Side-chain substitutions in a minibinder against PncC

The target was the nicotinamide-nucleotide amidohydrolase PncC from Anaplasma phagocytophilum.

Target sequence: MNISVELIKKAETCVRLLHNKKIQIAFAESCTGGLLSYLFAAVPGASSVLECSLVTYSNSAKTDFLDVPEEYIKNYGAVSKEVAARMAEGIIKARKRVEMAISITGIAGHAKHMHDTTNEEGVGTVFIGYARRDDKTEIFPFQFGNLTRHEIQHKTAEKALGIILQEASKG

Starting binder sequence: SEASYIKENEFIVYMLLLRRGDLFTFYIIVQNEDTGKHKLLIVISGGEGVKEAKEIKNVKFKETLKKLLKIKNQ

Predicted starting complex, target first:
């Protein structure tokens, strides 16, 4: 996958802003497969702001490591605002130093087996959760449409970085 | 990222990144497709690439990583 220069520069700006604001951030990724974490970790100075990051590929990993209730996944699905919120809140709860958390859950690929999924209509559906310690969690829904896996991942990372810039600028 | 420590018949089921000073430590749980067995890869890396990598077999991955995630720095 070819990561755009604009995306790399956006990540650099995020790291610089968070550093200047002394904000500790963490990520809980799923469909982006570590892309957001990689973008941050590769930036010089990222160790001053990135406390931790988690990639949970399976539903059980979300429960085991982020305390997402199994009932949430069963009742709402793994790609839902409810699960996105609990993923972000889960990493805040797990790490005392984390002040800002971004979660990502969505449908980045086409289903290979028609009978196994209703996701054909849902490709490009992504929820990004934003949590601050001692504040309400916000959920940002996106519909990117029927794009490739890499295109959806890239657009999701771009939106996540935009949320970080917007929220960190508020102070 | 140095994924060369992951064999052709293995896949990542979980990754945890933790800050360690000026570097990051990656804890990667890999599952073998043929045996179903897990191994833990520990990769230490920073902006200049991979500094160290270790493989640990036959360990209780989930419980160990949950503790590492919840251990407070300092």
């Amino acid at each position: 996958m070819n990561i755009s220069v604009e995306l790399i520069k956006k990540a650099e700006t995020c790291v610089r802003l968070l550093h200047n604001k002394k904000i500790q951030i963490a990520f809980a990724e799923s469909c982006t497969g570590g892309l957001l974490s990689y973008l941050f970790a590769a930036v010089p100075g990222a160790s001053s702001v990135l406390e931790c990051s988690l990639v949970t590929y399976s539903n059980s990993a979300k429960t085991d490591f982020l305390d997402v209730p199994e009932e949430y996944i069963k009742n709402y699905g793994a790609v839902s605002k409810e699960v996105a919120a609990r993923m972000a809140e889960g990493i805040i709860k797990a790490r005392k130093r984390v002040e800002m958390a971004i979660s990502i859950t969505g449908i980045a690929g086409h289903a290979k087996h028609m009978h196994d999924t209703t996701n054909e209509e849902g490709v490009g559906t992504v929820f990004i959760g934003y949590a601050r310690r001692d504040d309400k969690t916000e959920i940002f829904p996106f519909q990117f449409g029927n794009l490739t896996r890499h295109e959806i991942q890239h657009k999701t990372a771009e939106k996540a970085l935009g949320i970080i810039l917007q929220e960190a600028s508020k102070g | 990222s140095e994924a060369s420590y992951i064999k052709e018949n293995e896949f990542i089921v979980y990754m945890l990144l933790l800050r360690r000073g000026d570097l990051f430590t990656f804890y990667i749980i890999v599952q073998n497709e043929d045996t179903g067995k897990h191994k833990l890869l520990i990769v230490i890396s920073g902006g200049e690439g991979v500094k160290e990598a270790k493989e640990i077999k036959n360990v209780k991955f989930k419980e160990t990583l949950k503790k590492l995630l919840k251990i407070k720095n300092q």

All structures and changes in binding were predicted computationally, and none was confirmed by measurement.

1. In the prediction, R19Y rendered the binder far less sticky toward the target. Arg19, on the binder's first strand, had formed a salt bridge with target Glu51 and hydrogen bonds to Gln24 and the Ser47 backbone. The mutant could not be placed reliably, perhaps because tyrosine cannot reproduce arginine's spread of hydrogen bonds. The starting design remained the current lead.

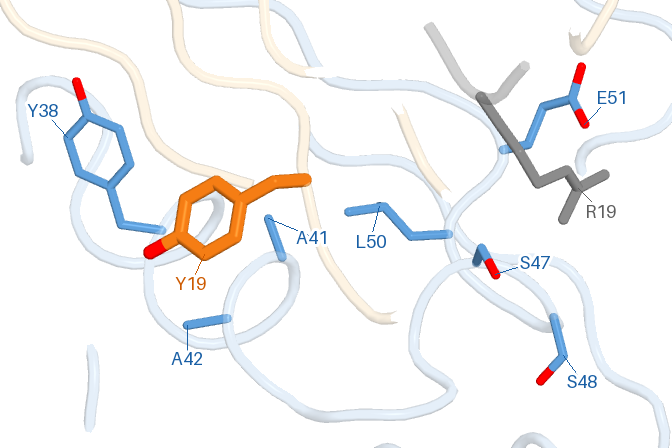
R19Y overlaid on the earlier pose, with the old side chain gray, the new one orange, and target residues including Ser47 and Glu51 blue. Here and below, any dashes link polar atoms that lie close in one sampled model; the discussion ignores those that don't recur across predictions.

2. When L17N was modeled, the complex was greatly destabilized. Binder Leu17, also on the first strand, had rested against target Leu50, Cys52 and Ser53 while pairing with the Ser53 backbone. Asparagine is similar in size but polar, and probably suited this largely nonpolar patch poorly.

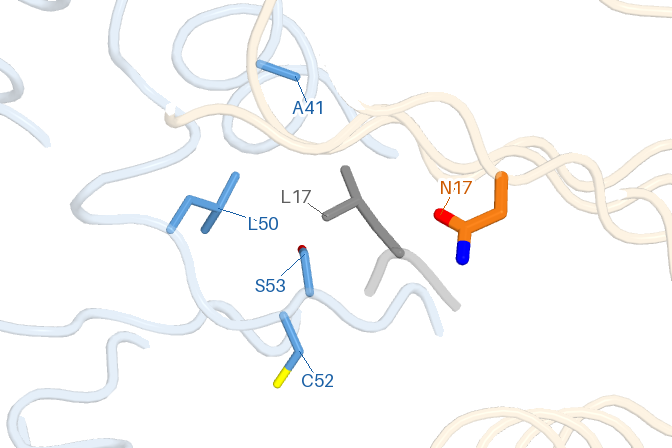
L17N overlaid on the earlier pose, near target Leu50, Cys52 and Ser53.

3. Judged against the current lead, the I12V/L23F/F24S mutant's predicted hold was far looser. Binder Ile12 and Leu23 had only grazed the target, whereas Phe24, on the second strand, had lain against target Ala41, Ala46, Ser47 and Leu50. Losing that ring was a plausible cause, although the substitutions were not separated.

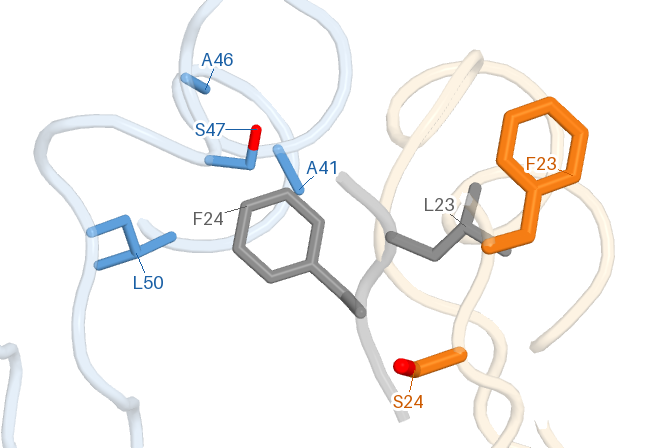
F24S and L23F overlaid on the earlier pose, near target Ala41, Ala46, Ser47 and Leu50.

4. Together, M15F, L16D and F24V were predicted to make the binder much less sticky. Binder Met15 and Leu16 had covered target Val55 and Leu54, respectively. A bulkier residue at 15, a charge at 16 or a smaller side chain at 24 could each have disturbed the nonpolar packing.

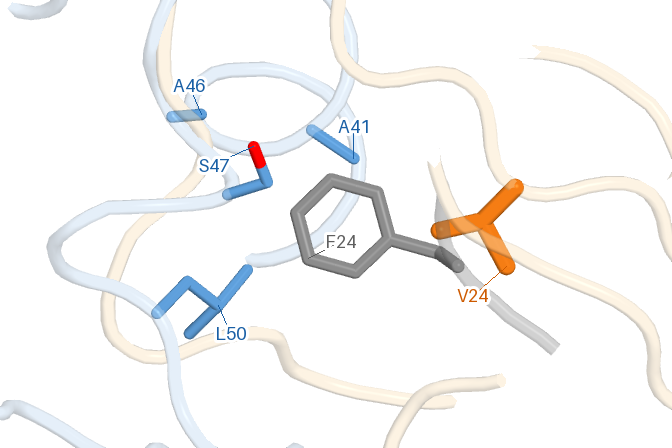
F24V overlaid on the earlier pose, beside target Ala41, Ala46, Ser47 and Leu50.

5. Modeling R19F, L23N and K62M together strongly destabilized the complex. The binder gave up Arg19's polar side chain and the charge of Lys62, a helix residue that had formed a salt bridge with target Asp64. Either loss may have mattered, and an effect of L23N could not be excluded.

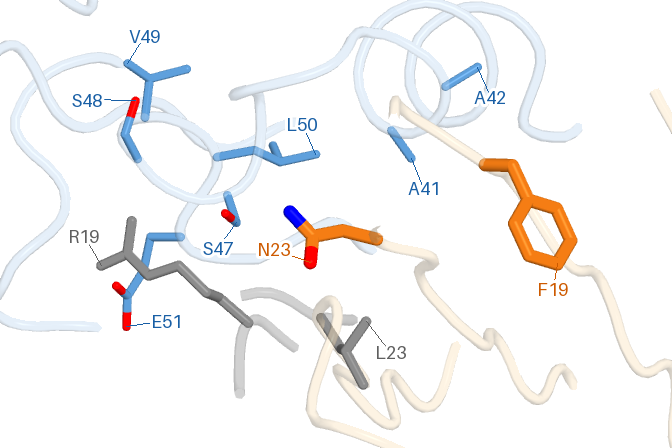
R19F and L23N overlaid on the earlier pose, near target Ser47, Ser48 and Glu51.

6. Compared with the current lead, the L17F mutant had a far looser computed hold. Phenylalanine kept binder position 17 hydrophobic, so the result suggested that the site beside target Leu50 and Cys52 also required leucine's size or shape.

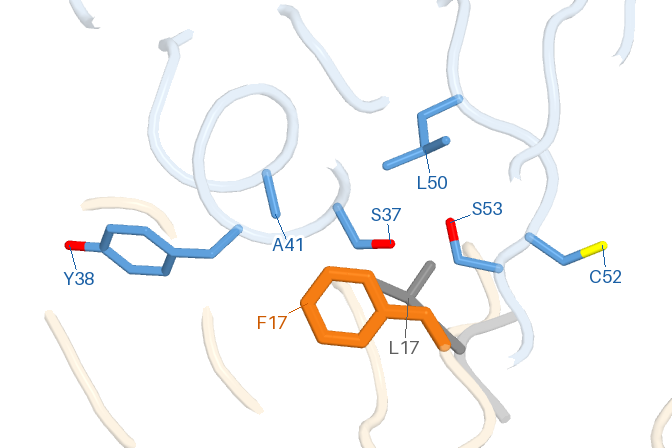
L17F among target Ala41, Leu50, Cys52 and Ser53.

7. L17W left the binder far less sticky in the model, and no dependable binding arrangement emerged. The still larger indole may have crowded target Leu50 and Cys52, straining the backbone pairing with Ser53.

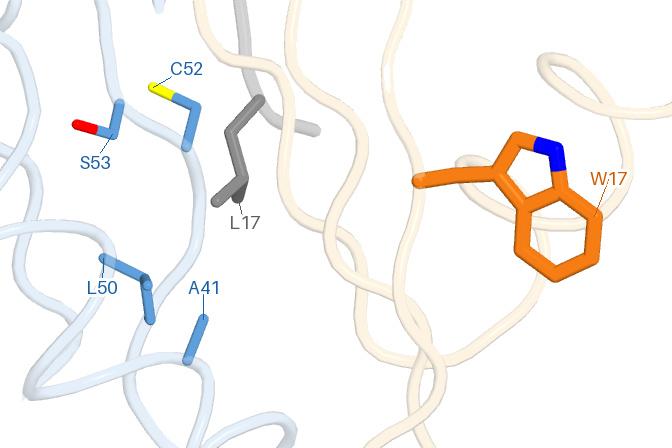
L17W overlaid on the earlier pose, near target Leu50, Cys52 and Ser53.

8. When L68Y was modeled, the complex was severely destabilized. Leu68, in the binder's helix, had made a backbone hydrogen bond to target Arg95. Tyrosine could in principle make the same bond, so this contact did not explain the loss.

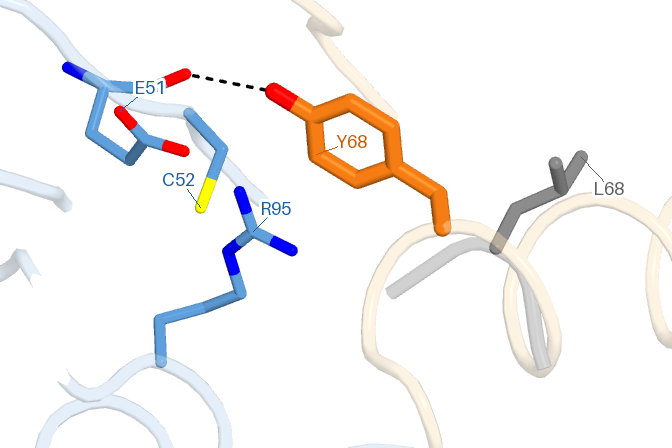
L68Y beside target Glu51, Cys52 and Arg95.

9. Against the current lead, the V13W/L17W/G47I mutant's predicted grip was much looser. Binder Val13 and Gly47 had made only glancing contact with the target. L17W had already been very damaging alone and could have accounted for the result.

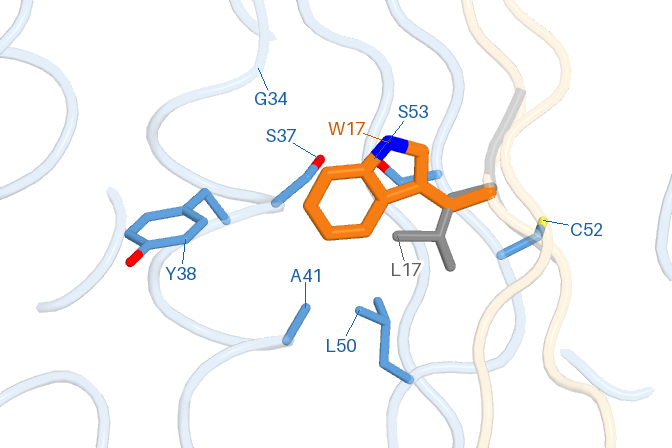
L17W in the triple mutant, with target Ser37, Tyr38, Leu50 and Cys52.

10. By prediction, R19I rendered the binder far less sticky. Isoleucine's short, branched side chain could offer no hydrogen bond to target Gln24 or Ser47. Taken with R19Y, this suggested that binder position 19 needed arginine's reach and polar tip.

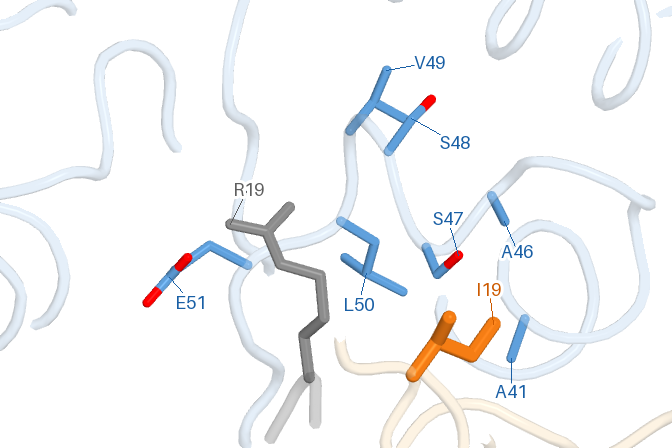
R19I overlaid on the earlier pose, near target Ser47, Leu50 and Glu51.

11. With L16N, the modeled complex was greatly destabilized. Binder Leu16 had lain against target Leu54, and an amide there would presumably have shed water without gaining a polar partner. The starting design was still the current lead.

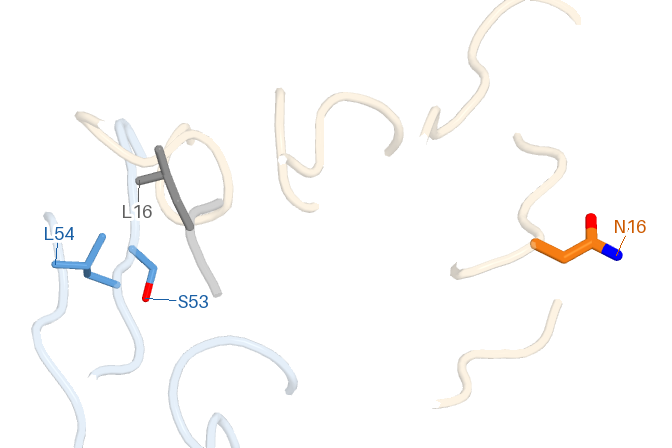
L16N overlaid on the earlier pose, beside target Ser53 and Leu54.

12. Judged against the current lead, the G47I mutant's predicted hold was about the same. Gly47, in a binder loop, had brushed target Ala41 and Ala42, while isoleucine settled against Pro44. This added contact apparently contributed little, and the substitution was not kept.

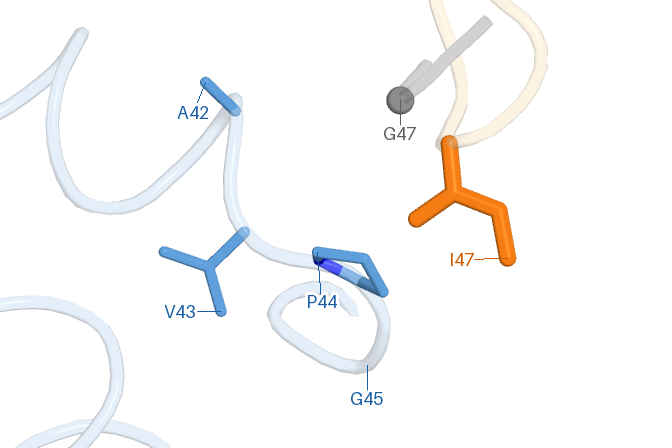
G47I near target Ala42, Val43, Pro44 and Gly45.

13. K72F was predicted to render the binder far stickier. Lys72, in the binder's helix, had lacked a steady partner. Phenylalanine nestled against target Leu54, Phe65, Ala94 and Arg95, with a backbone hydrogen bond to Arg95. Elsewhere, binder Met15 and Leu69 gained contact with target Ser53 and Asp64, respectively. Covering a largely hydrophobic patch apparently outweighed the loss of the salt bridge between binder Arg19 and target Glu51. This mutant became the current lead.

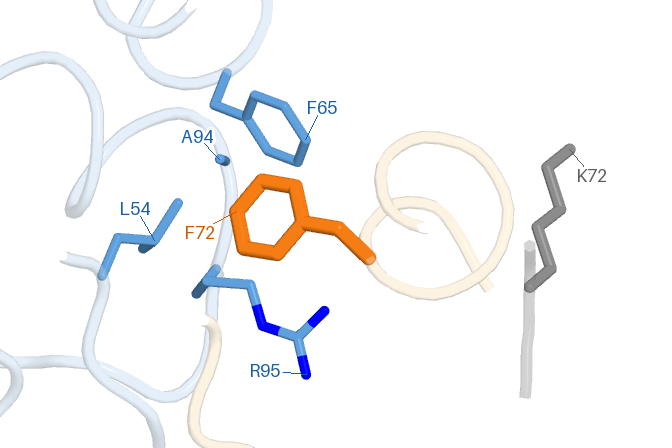
K72F with the old binder overlaid on the new pose, among target Leu54, Phe65, Ala94 and Arg95.

14. When E33Y was modeled on the new lead, the complex was greatly destabilized. Glu33, in a binder loop, had rested against target Lys112. Removing a negative charge near that lysine may have been costly, but the mutant's placement was too uncertain to tell.

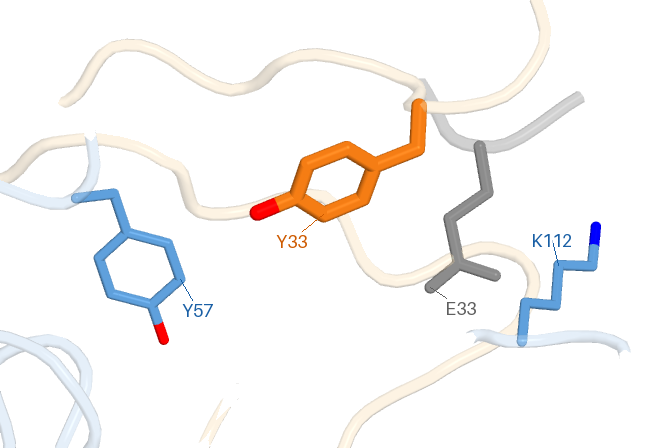
E33Y overlaid on the earlier pose, near target Tyr57 and Lys112.

15. Relative to the current lead, the F24V mutant's computed hold was looser. Binder Phe24 had spanned target Ala41, Ala46, Ser47 and Leu50, whereas valine only skimmed Ser47 and seemed too small for the site. Binder Phe11 gained contact with target His113, but binder Tyr14 lost target Leu54. The substitution was dropped.

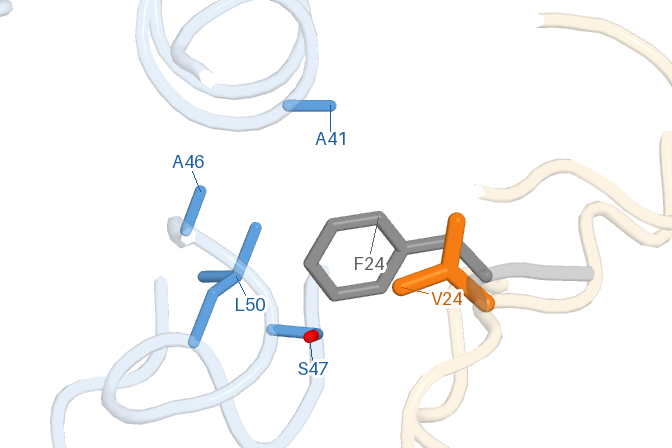
F24V facing target Ala41, Ala46, Ser47 and Leu50.

16. In combination, S1D, D22K and L69K made the binder far less sticky in the prediction. Binder Asp1 reached target Tyr38, while loop position 22 lost its backbone hydrogen bond to target Ser47. In the helix, Lys69 still lay against target Asp64 and Phe65 and added a hydrogen bond to the Asp64 backbone. The lost loop bond or a charge beside Phe65 may have been responsible, and the current lead was unchanged.

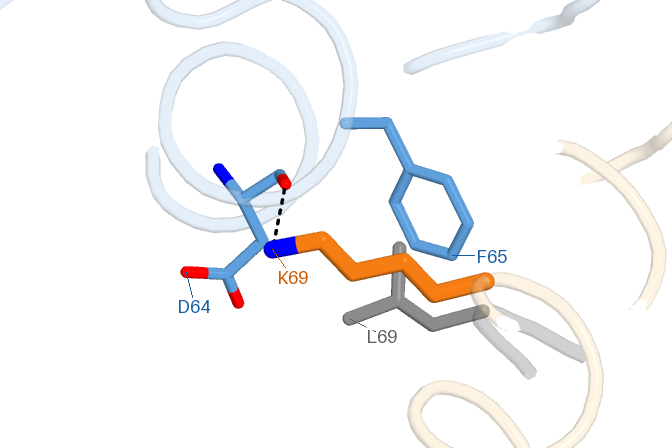
L69K beside target Asp64 and Phe65.

17. When I12V was modeled, the complex was stabilized. This first-strand position contacted target Val55 both before and after. Binder Ala3, Phe11 and Met15 gained contacts with target Tyr38, Tyr57 and Ser37, respectively, although binder Tyr14 lost target Thr56. The smaller side chain may have let its neighbors settle closer. I12V joined K72F in the current lead.

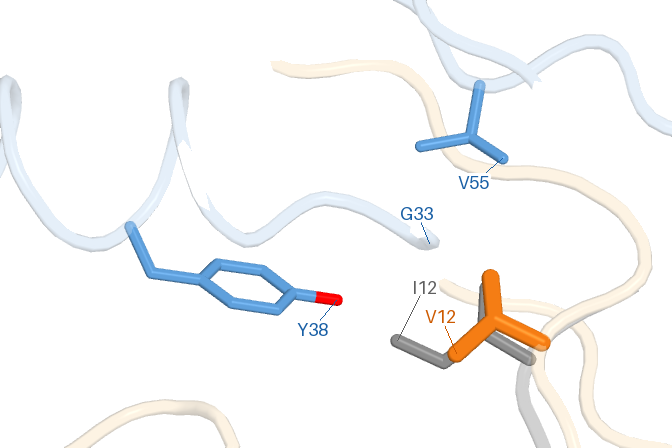
I12V near target Gly33, Tyr38 and Val55.

18. Judged against the current lead, the E2V/Y14F/G47D mutant's predicted hold was firmer. Binder Val2 stayed against target Tyr38, and Phe14 against target Leu54, Ala61 and Phe65, each now less polar. Binder Asp47 met target Pro44 and hydrogen-bonded to the Gly45 backbone. Binder Ile6 also reached target Tyr38, while Leu18 and Phe72 reached target Cys52. Better nonpolar matching and the new bond may both have helped, but no substitution could be credited alone. All three were kept.

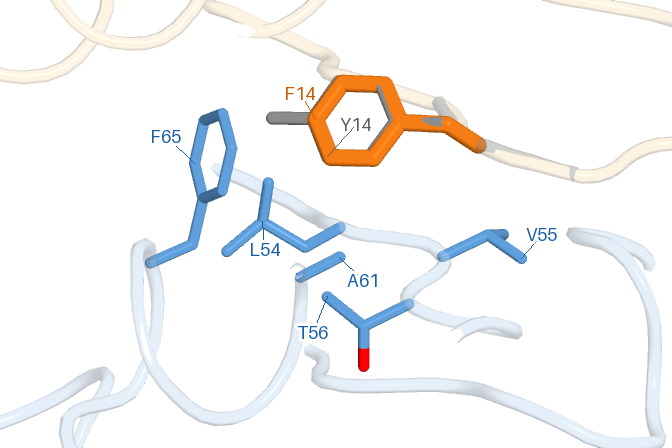
Y14F among target Leu54, Ala61 and Phe65.

The best design carried E2V, I12V, Y14F, G47D and K72F, and was predicted to bind far better than the start.

Final sequence: SVASYIKENEFVVFMLLLRRGDLFTFYIIVQNEDTGKHKLLIVISGDEGVKEAKEIKNVKFKETLKKLLKIFNQ

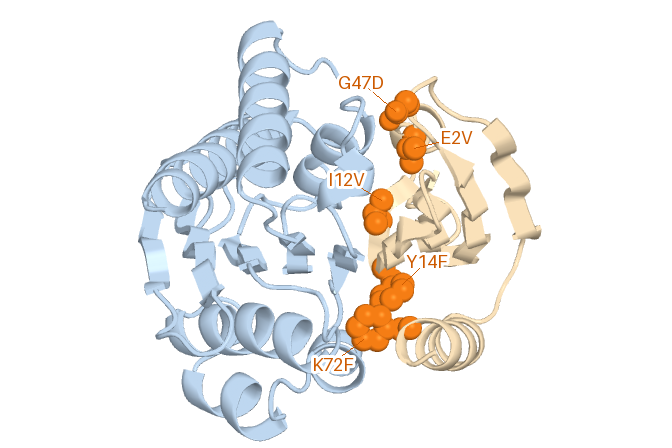
The final complex, with the target pale blue, the binder pale orange, and side chains differing from the start as orange spheres.

The predictions favored a binder strand whose residues 13, 15, 17 and 19 paired with the backbone of target Tyr57, Val55, Ser53 and Glu51. Along that strand, they preferred valine at 12, leucine at 16 and 17, and arginine at 19. They also favored phenylalanine at 24, against target Ala41 and Leu50, and at 72, against target Leu54 and Phe65. Binder Val2, Phe14 and Asp47 were supported only as a group. The changes to avoid were a polar residue at 16 or 17, an aromatic ring at 17, loss of arginine at 19, a small side chain at 24, and tyrosine at 33 or 68.